The target is a helix-turn-helix DNA binding domain. The site of interest is mostly helical, with a run of hydrophobic side chains flanked by polar ones and a neighbouring loop. The binder is a 77-residue minibinder.

Target sequence: MTTTHVHVYRESREARNKRIAITAIDLLTRIVAGDISDPAAALARFHQERINEHVYWTQPSTMPYDPDQWLTANEMAEIADVEPGTVQKWNHRGYITSSEAHDGTKLYNVGEVNRLLAKRQRRQD

Starting binder: MRNLSPEDFERVMDALAIFYKYLSPASRERLERLERSGAGSIEELAELFEAIEKDLERYFKDFGPDGFDFREFLRRR

Co-folded model of the target and the binder:
């Protein structure tokens, strides 16, 4: 029996970020053009849609992250603006803890990563 | 030309700031000037969006907003 590879479309981080950038610019230009009757609601939907796909770097400054949330390395990398391997290295070096989902996937804590990032920023100043 | 309310202007500026790390120094200066003033003409905003699109092309192959041409929209108004 020959195994047939069915390519399941998976959006790369780069392609996803490009799509989000296009969506954001298009929305913002329509708001400025006066085509959007309720800009606050439209932006809130845009931001919620990013949360629903676990993308957090687009959140407005007034929308807090949940420090008790546990995310995969890929999801955490988007918050921290690093590669997923960097998150895994932080865990291996003991800078952050991990947990395990039912399927064996490692999860990492948002609050721990935020505290780590704050320490790194001070050292680089 | 229609002007954004001060609150909607602030919302637009806050949302644009998410692109800050991709912006050229010139585009950052344009964005920061508009943020400080709290207001901008539709032409100033159009110029900023065009500059941001050019900056994003350096990071994303074939970048460009789908389905809406802001310059053509402004020409028709």
């Amino acid at each position: 029996m020959t195994t047939t590879h069915v390519h399941v479309y998976r959006e790369s981080r780069e392609a996803r970020n490009k799509r989000i950038a296009i969506t954001a610019i298009d929305l913002l230009t329509r708001i400025v053009a006066g085509d959007i009757s309720d800009p606050a609601a439209a932006l809130a939907r845009f931001h919620q849609e990013r949360i629903n796909e676990h993308v957090y770097w687009t959140q407005p400054s007034t929308m807090p992250y949940d420090p008790d949330q546990w995310l995969t390395a890929n999801e955490m990398a988007e918050i921290a603006d690093v590669e997923p391997g960097t998150v895994q290295k932080w865990n291996h070096r003991g800078y952050i803890t991990s947990s395990e989902a039912h399927d064996g996937t490692k999860l990492y804590n948002v609050g721990e990563v935020n505290r780590l990032l704050a320490k790194r920023q001070r050292r680089q100043d | 030309m229609r002007n954004l309310s001060p609150e909607d202007f602030e919302r637009v500026m806050d949302a644009l700031a998410i692109f800050y790390k991709y912006l050229s120094p010139a585009s950052r200066e344009r964005l920061e000037r508009l943020e400080r003033s709290g207001a901008g003409s539709i032409e100033e905003l159009a110029e900023l969006f065009e500059a941001i699109e050019k900056d994003l092309e350096r990071y994303f192959k074939d970048f460009g907003p789908d389905g809406f041409d802001f310059r053509e929209f402004l020409r028709r108004r």

At the outset, the binder's first and third helices lie against the target around L28 and V32, while a binder loop reaches target K18. All structures and outcomes here are computed rather than measured, with changes in binding read from how a structure prediction model scores each variant's interface. Each trial makes substitutions in the incumbent, the best binder so far.

## Trial 1: Position 62

Problem: What happens when D62F puts an aromatic ring in a binder loop?

Solution: The variant is predicted to bind far worse. D62 hydrogen-bonds to target K18 through a backbone contact, whereas the variant has no reliable placement on the target. Aspartate may help shape this loop, and its charge probably suits the nearby lysine.

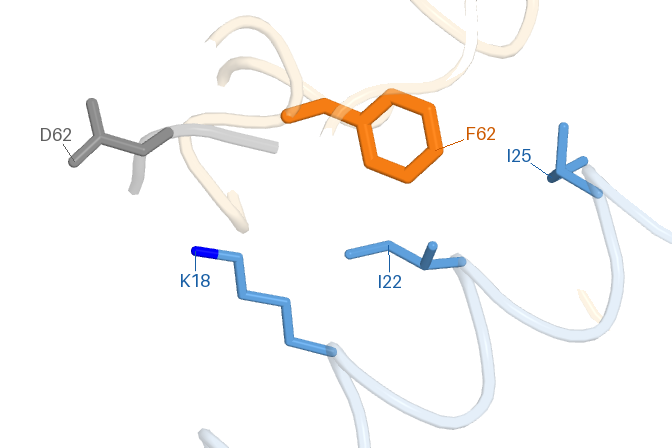
D62F near target K18, I22 and I25, with the old side chain gray, the new one orange and target residues blue. Here and below, any dashes link polar atoms that lie close in one sampled model; only those that persist from model to model count as bonds in the text.

## Trial 2: Position 18

Problem: How does I18E fare in the binder's first helix?

Solution: It is far inferior by the score. I18 rests against target W57 and T58, and with glutamate the model finds no convincing pose. Pressing a charge against tryptophan plausibly costs both hydrophobic contact and favorable hydration.

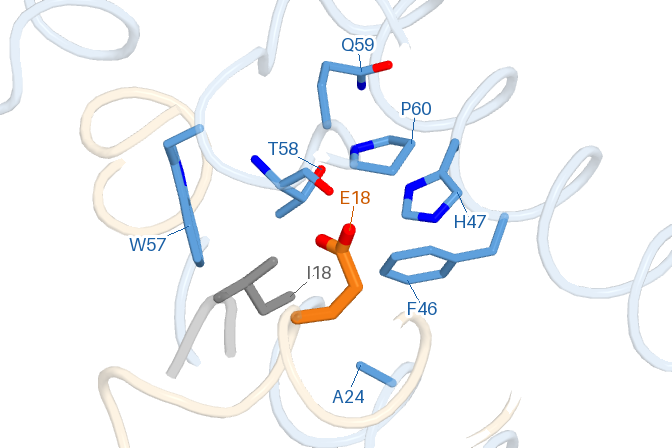
I18E beside target F46, H47, W57 and T58.

## Trial 3: Positions 11 and 73

Problem: What do R11H and F73Y do together?

Solution: Predicted binding is worse. In the first helix, R11 touches target A40 and L43, but H11 keeps only A40. In the fourth, F73 has no stable contact, while Y73 reaches target T29 and A33. Binder Y22 also picks up target W57. Losing L43 may outweigh these gains, though the two substitutions cannot be separated.

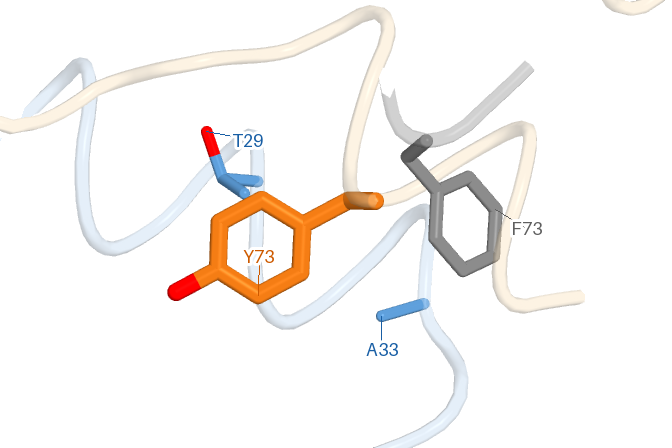
F73Y next to target T29 and A33.

## Trial 4: Position 73

Problem: What about F73K on its own?

Solution: The score is essentially unchanged, and the incumbent stays. Unlike F73, the lysine touches target T29, and binder L74 gains target T29 and V32. However, K73 also sits near the positive charge of target R30, so repulsion may cancel the added packing.

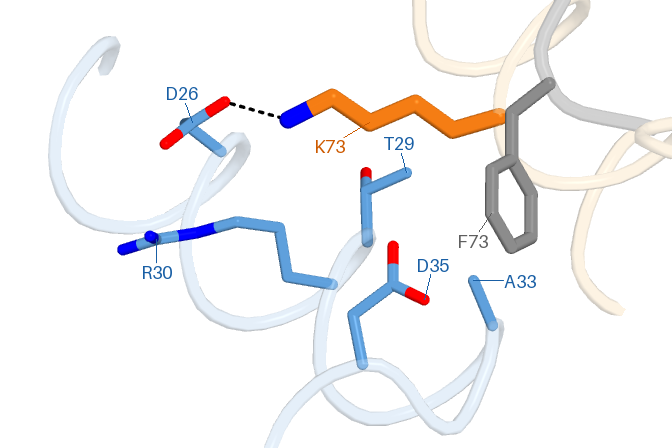
F73K among target D26, T29, R30 and A33.

## Trial 5: Positions 53 and 68

Problem: How does the binder respond to E53Q with F68T?

Solution: It is predicted to bind about as well as before, so neither is kept. E53, in the third helix, only grazes target I25, and Q53 has no consistent contact. Loop position 68 has none with either side chain. The pose moves, but there seems to be little here to lose.

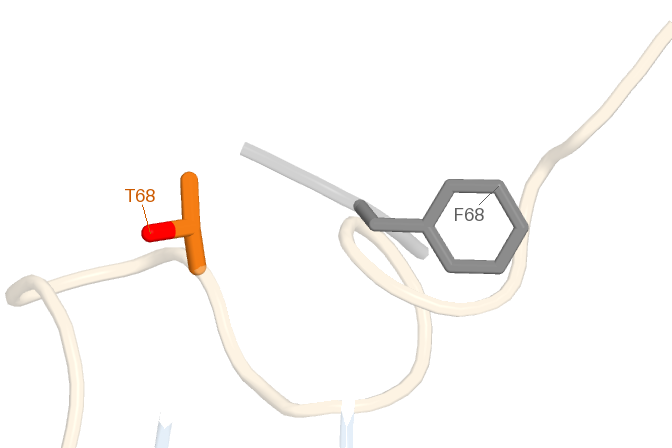
F68T, with no target residue close enough to draw.

## Trial 6: Positions 19 and 60

Problem: What follows from combining F19Q and F60V?

Solution: This pair is far inferior by the score. F19, in the first helix, covers target A21, A24 and I25, and loop residue F60 lies along target E14, N17 and K18. The variant cannot be placed with confidence. Polar glutamine looks ill suited to the nonpolar patch under F19, but either substitution could be responsible.

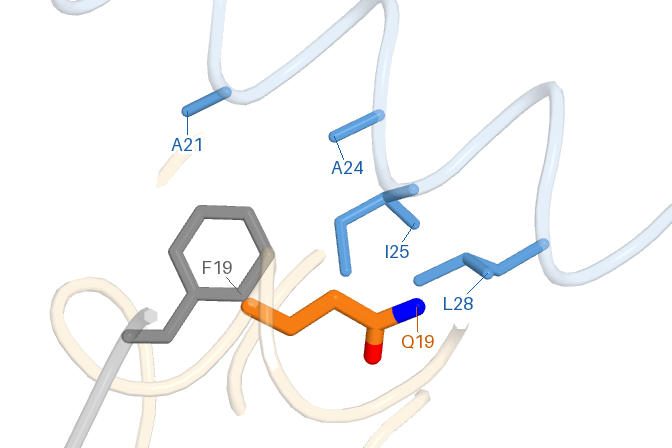
F19Q facing target A21, A24, I25 and L28.

## Trial 7: Position 63

Problem: What does the hydroxyl added by F63Y do?

Solution: The model predicts far worse binding. F63 leans from the loop onto target K18 and I22, while the tyrosine version has no dependable pose. The ring tip may lack room for a hydroxyl, or a partner to hydrogen-bond with it.

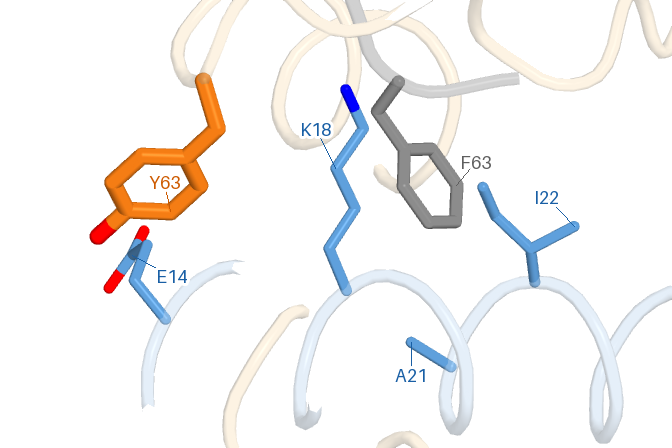
F63Y near target E14, K18, A21 and I22.

## Trial 8: Positions 19 and 49

Problem: Where does F19L plus F49Y leave the design?

Solution: It ends up far inferior by the score, with no trustworthy pose. F19 normally spans target A21, A24 and I25, and F49, in the third helix, meets target L28, T29 and V32. Leucine offers less surface, and tyrosine brings a polar group to a largely greasy patch. Either or both could hurt.

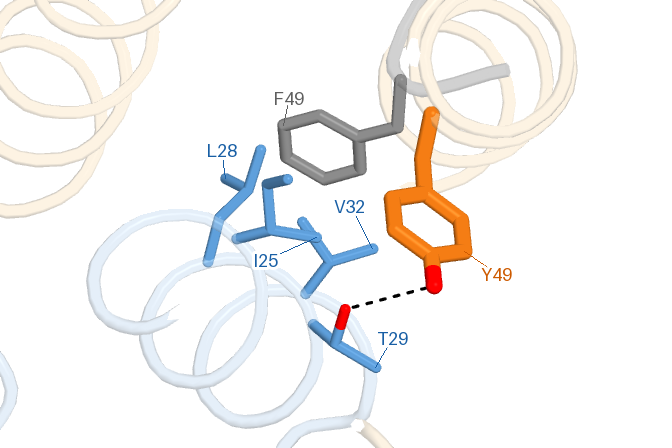
F49Y against target I25, L28, T29 and V32.

## Trial 9: Position 12

Problem: What is the effect of one more carbon, through V12L?

Solution: Binding is predicted to be far worse. V12 sits on target L28 from the first helix, and the leucine variant finds no assured placement. Both residues are hydrophobic, which suggests a problem of shape, with the longer side chain holding the helices apart.

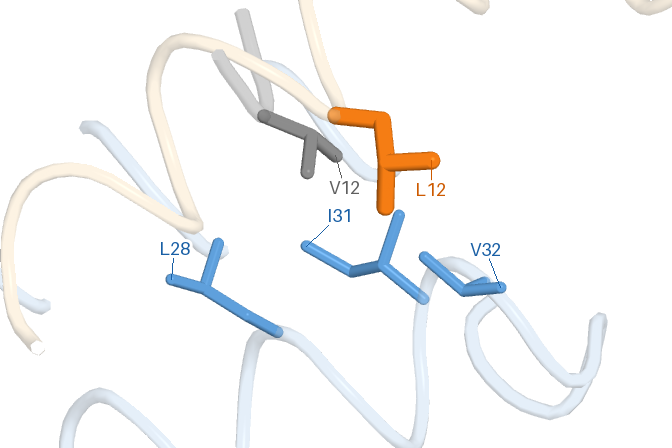
V12L beside target L28, I31 and V32.

## Trial 10: Positions 49 and 60

Problem: How do F49V and F60M perform as a pair?

Solution: By the score, they are far inferior. They remove the rings that contact target L28, T29 and V32 (F49) and target E14, N17 and K18 (F60), and the pose becomes uncertain. Valine may be too short to stand in for F49, although methionine's share of the effect is unknown.

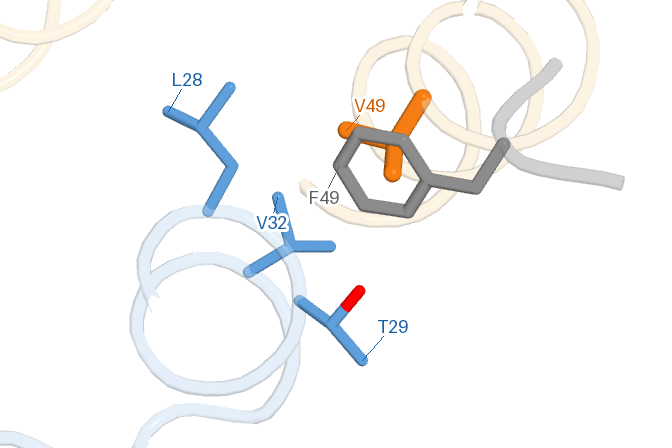
F49V opposite target L28, T29 and V32.

## Trial 11: Position 77

Problem: What does R77V do at the binder's C-terminus?

Solution: The variant is predicted to bind worse. Neither arginine nor valine keeps a contact with the target. The pose changes and binder Y20 meets target Q124, but these contacts do not explain the decline.

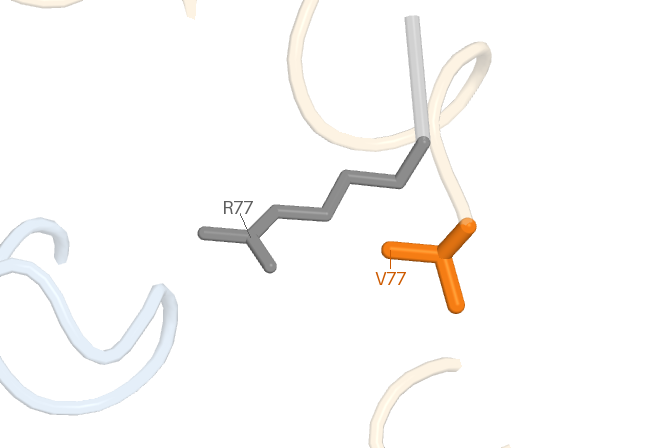
R77V, with no target residue within drawing range.

## Trial 12: Position 11

Problem: How does R11V compare with the incumbent?

Solution: It is superior by the score and becomes the new incumbent. V11 keeps arginine's contacts with target A40 and L43 and adds P39. As the pose adjusts, binder V12 gains target I31, A15 gains target L43 and I18 gains target A24, while F49 loses target T29. A compact nonpolar side chain appears to let the first helix settle onto this hydrophobic surface.

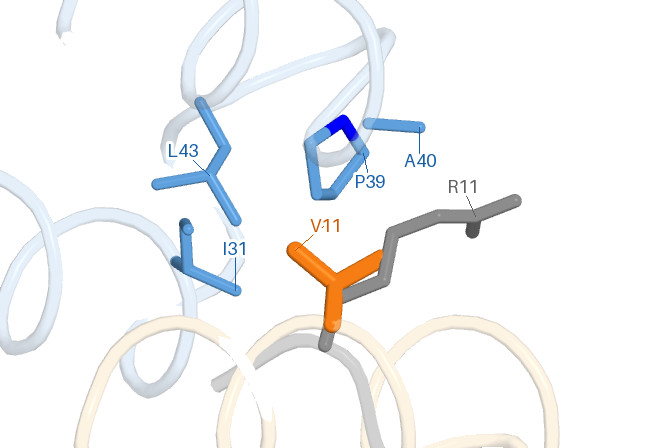
R11V by target I31, P39, A40 and L43.

## Trial 13: Position 11 again

Problem: What happens when V11F enlarges that side chain?

Solution: Predicted binding is far worse, so V11 stays. Valine's fit against target P39, A40 and L43 gives way to an unreliable pose. Hydrophobicity alone seems insufficient: a rigid ring probably crowds a spot that accepts valine or flexible arginine. That would also fit the earlier histidine variant.

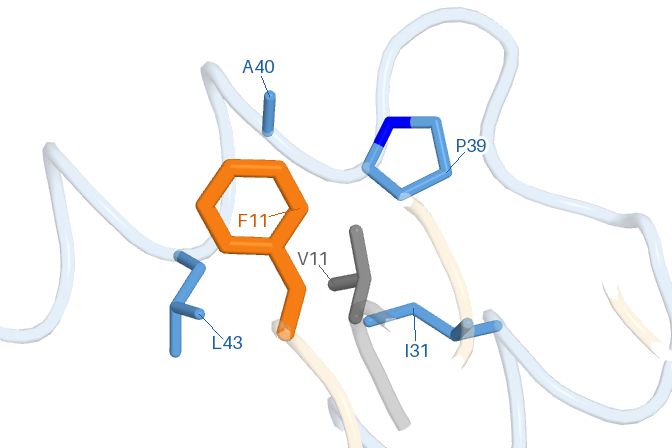
V11F with target I31, P39, A40 and L43.

## Trial 14: Positions 32 and 53

Problem: What comes of swapping two glutamates for aromatics, E32Y and E53F?

Solution: The score hardly moves, and neither is adopted. Binder position 32, in the second helix, makes no lasting contact either way. F53 packs against target I25, which E53 only brushes. Binder F70 also gains target I25 and L74 gains target V32, while F68 loses target T29. Extra contacts need not mean better predicted binding.

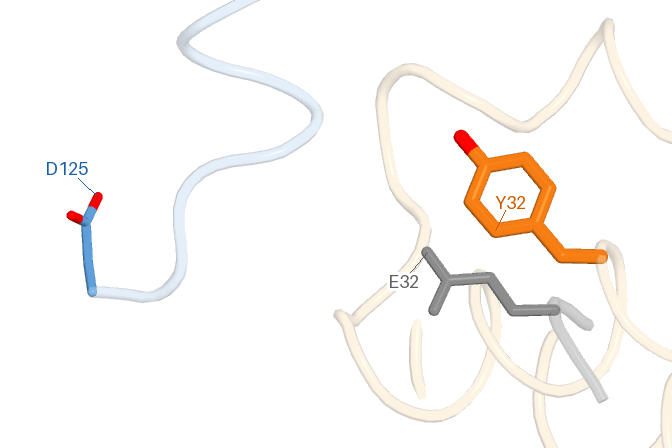
E32Y near target D125.

## Trial 15: Positions 60 and 70

Problem: What is the result of F60E together with F70L?

Solution: The pair is predicted to bind better, and both join V11 in the incumbent. F60 lies on target N17 and K18, whereas E60 just skims target E14. In the fourth helix, L70 trades phenylalanine's contact with target T29 for I22 and I25, nonpolar partners well suited to leucine.

The pose shifts too. Binder D62 gains a backbone hydrogen bond with target N17, and F63 reaches target N17 and W57. Binder I18, F19 and K21 lose target A24, L28 and W57, respectively. The gain may come from reseating the loop and fourth helix, but neither substitution can be credited alone. The result does suggest that positions 19 and 49 drove the earlier losses in pairs that replaced F60.

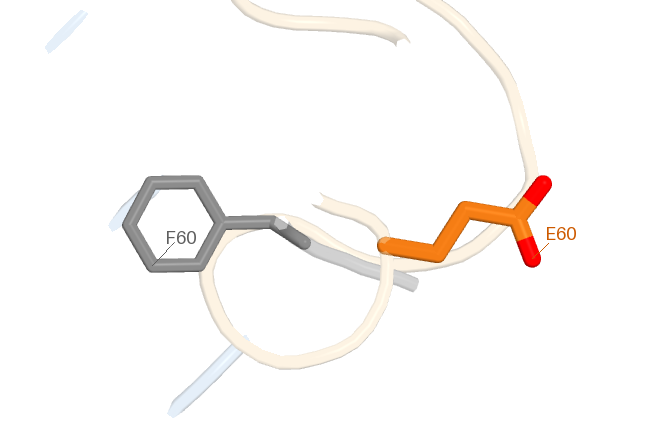
F60E, with no target residue near enough to show.

## Trial 16: Position 66

Problem: What changes when D66E lengthens an acidic loop residue?

Solution: The variant is level with the incumbent by the score and is not kept. D66 only just reaches target K18, while E66 makes a backbone hydrogen bond with it. The charge is the same, and a bond that may simply replace one to water could be worth little.

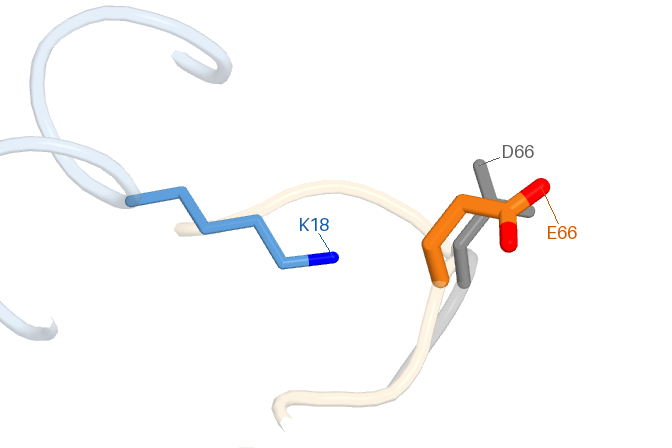
D66E next to target K18.

## Trial 17: Position 73 again

Problem: How does F73Y fare alone in the current incumbent?

Solution: It is predicted to bind far worse. F73 now rests on target I22, but Y73 holds no regular contact and the pose shifts. Binder D62 and G67 lose backbone hydrogen bonds with target N17 and K18, and F63 loses target W57. Binder F19, Y20 and K21 gain target L28, Q121 and W57, respectively, apparently without compensating. Position 73 accepts lysine in the starting pose, where its ring is off the target, so this sensitivity probably depends on the newer arrangement.

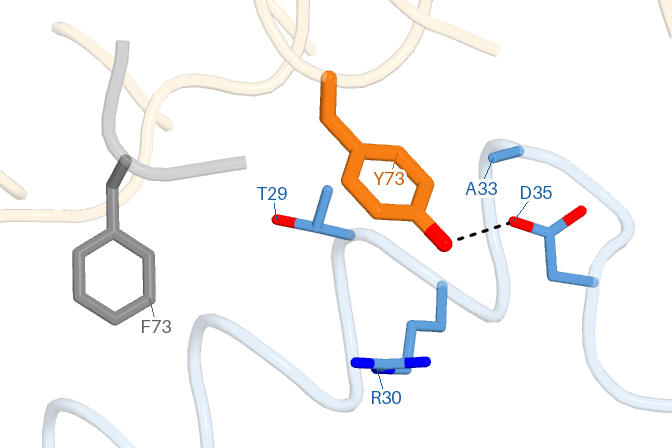
F73Y with target T29, R30, A33 and D35.

## What the target wants

The best design carries R11V, F60E and F70L. It is far superior to the start by the score, and its interface is predicted with confidence.

Final binder: MRNLSPEDFEVVMDALAIFYKYLSPASRERLERLERSGAGSIEELAELFEAIEKDLERYEKDFGPDGFDLREFLRRR

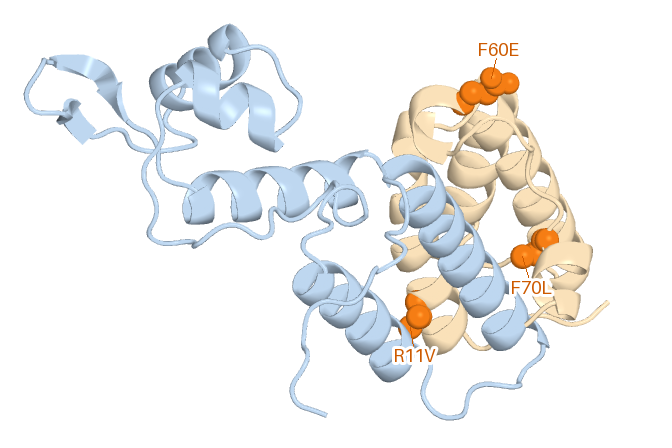
The final complex, with the target pale blue, the binder pale orange and the substituted side chains as orange spheres.

The predictions favor closely fitted nonpolar side chains along the target's helices. In the binder's first helix, that means valine at 11 against target P39, A40 and L43, valine at 12 against L28 and I31, and hydrophobic I18 against F46, H47 and T58. Binder F19 covers target A21, A24 and I25, and F49 covers L28, T29 and V32. Both rings look worth keeping, though they are replaced only in paired substitutions.

At the other end of the site, the modelled interface favors binder D62 and G67 making backbone hydrogen bonds with target N17 and K18, and F63 against target N17, A21 and W57. Binder F68, L70 and F73 gather around target I22, with L70 adopted alongside E60.

The predictions argue against extra bulk at binder positions 11 and 12, glutamate at 18, phenylalanine at 62, and a tyrosine hydroxyl at 63 or 73. Matching size and shape appears to count for more than simply adding hydrophobic surface.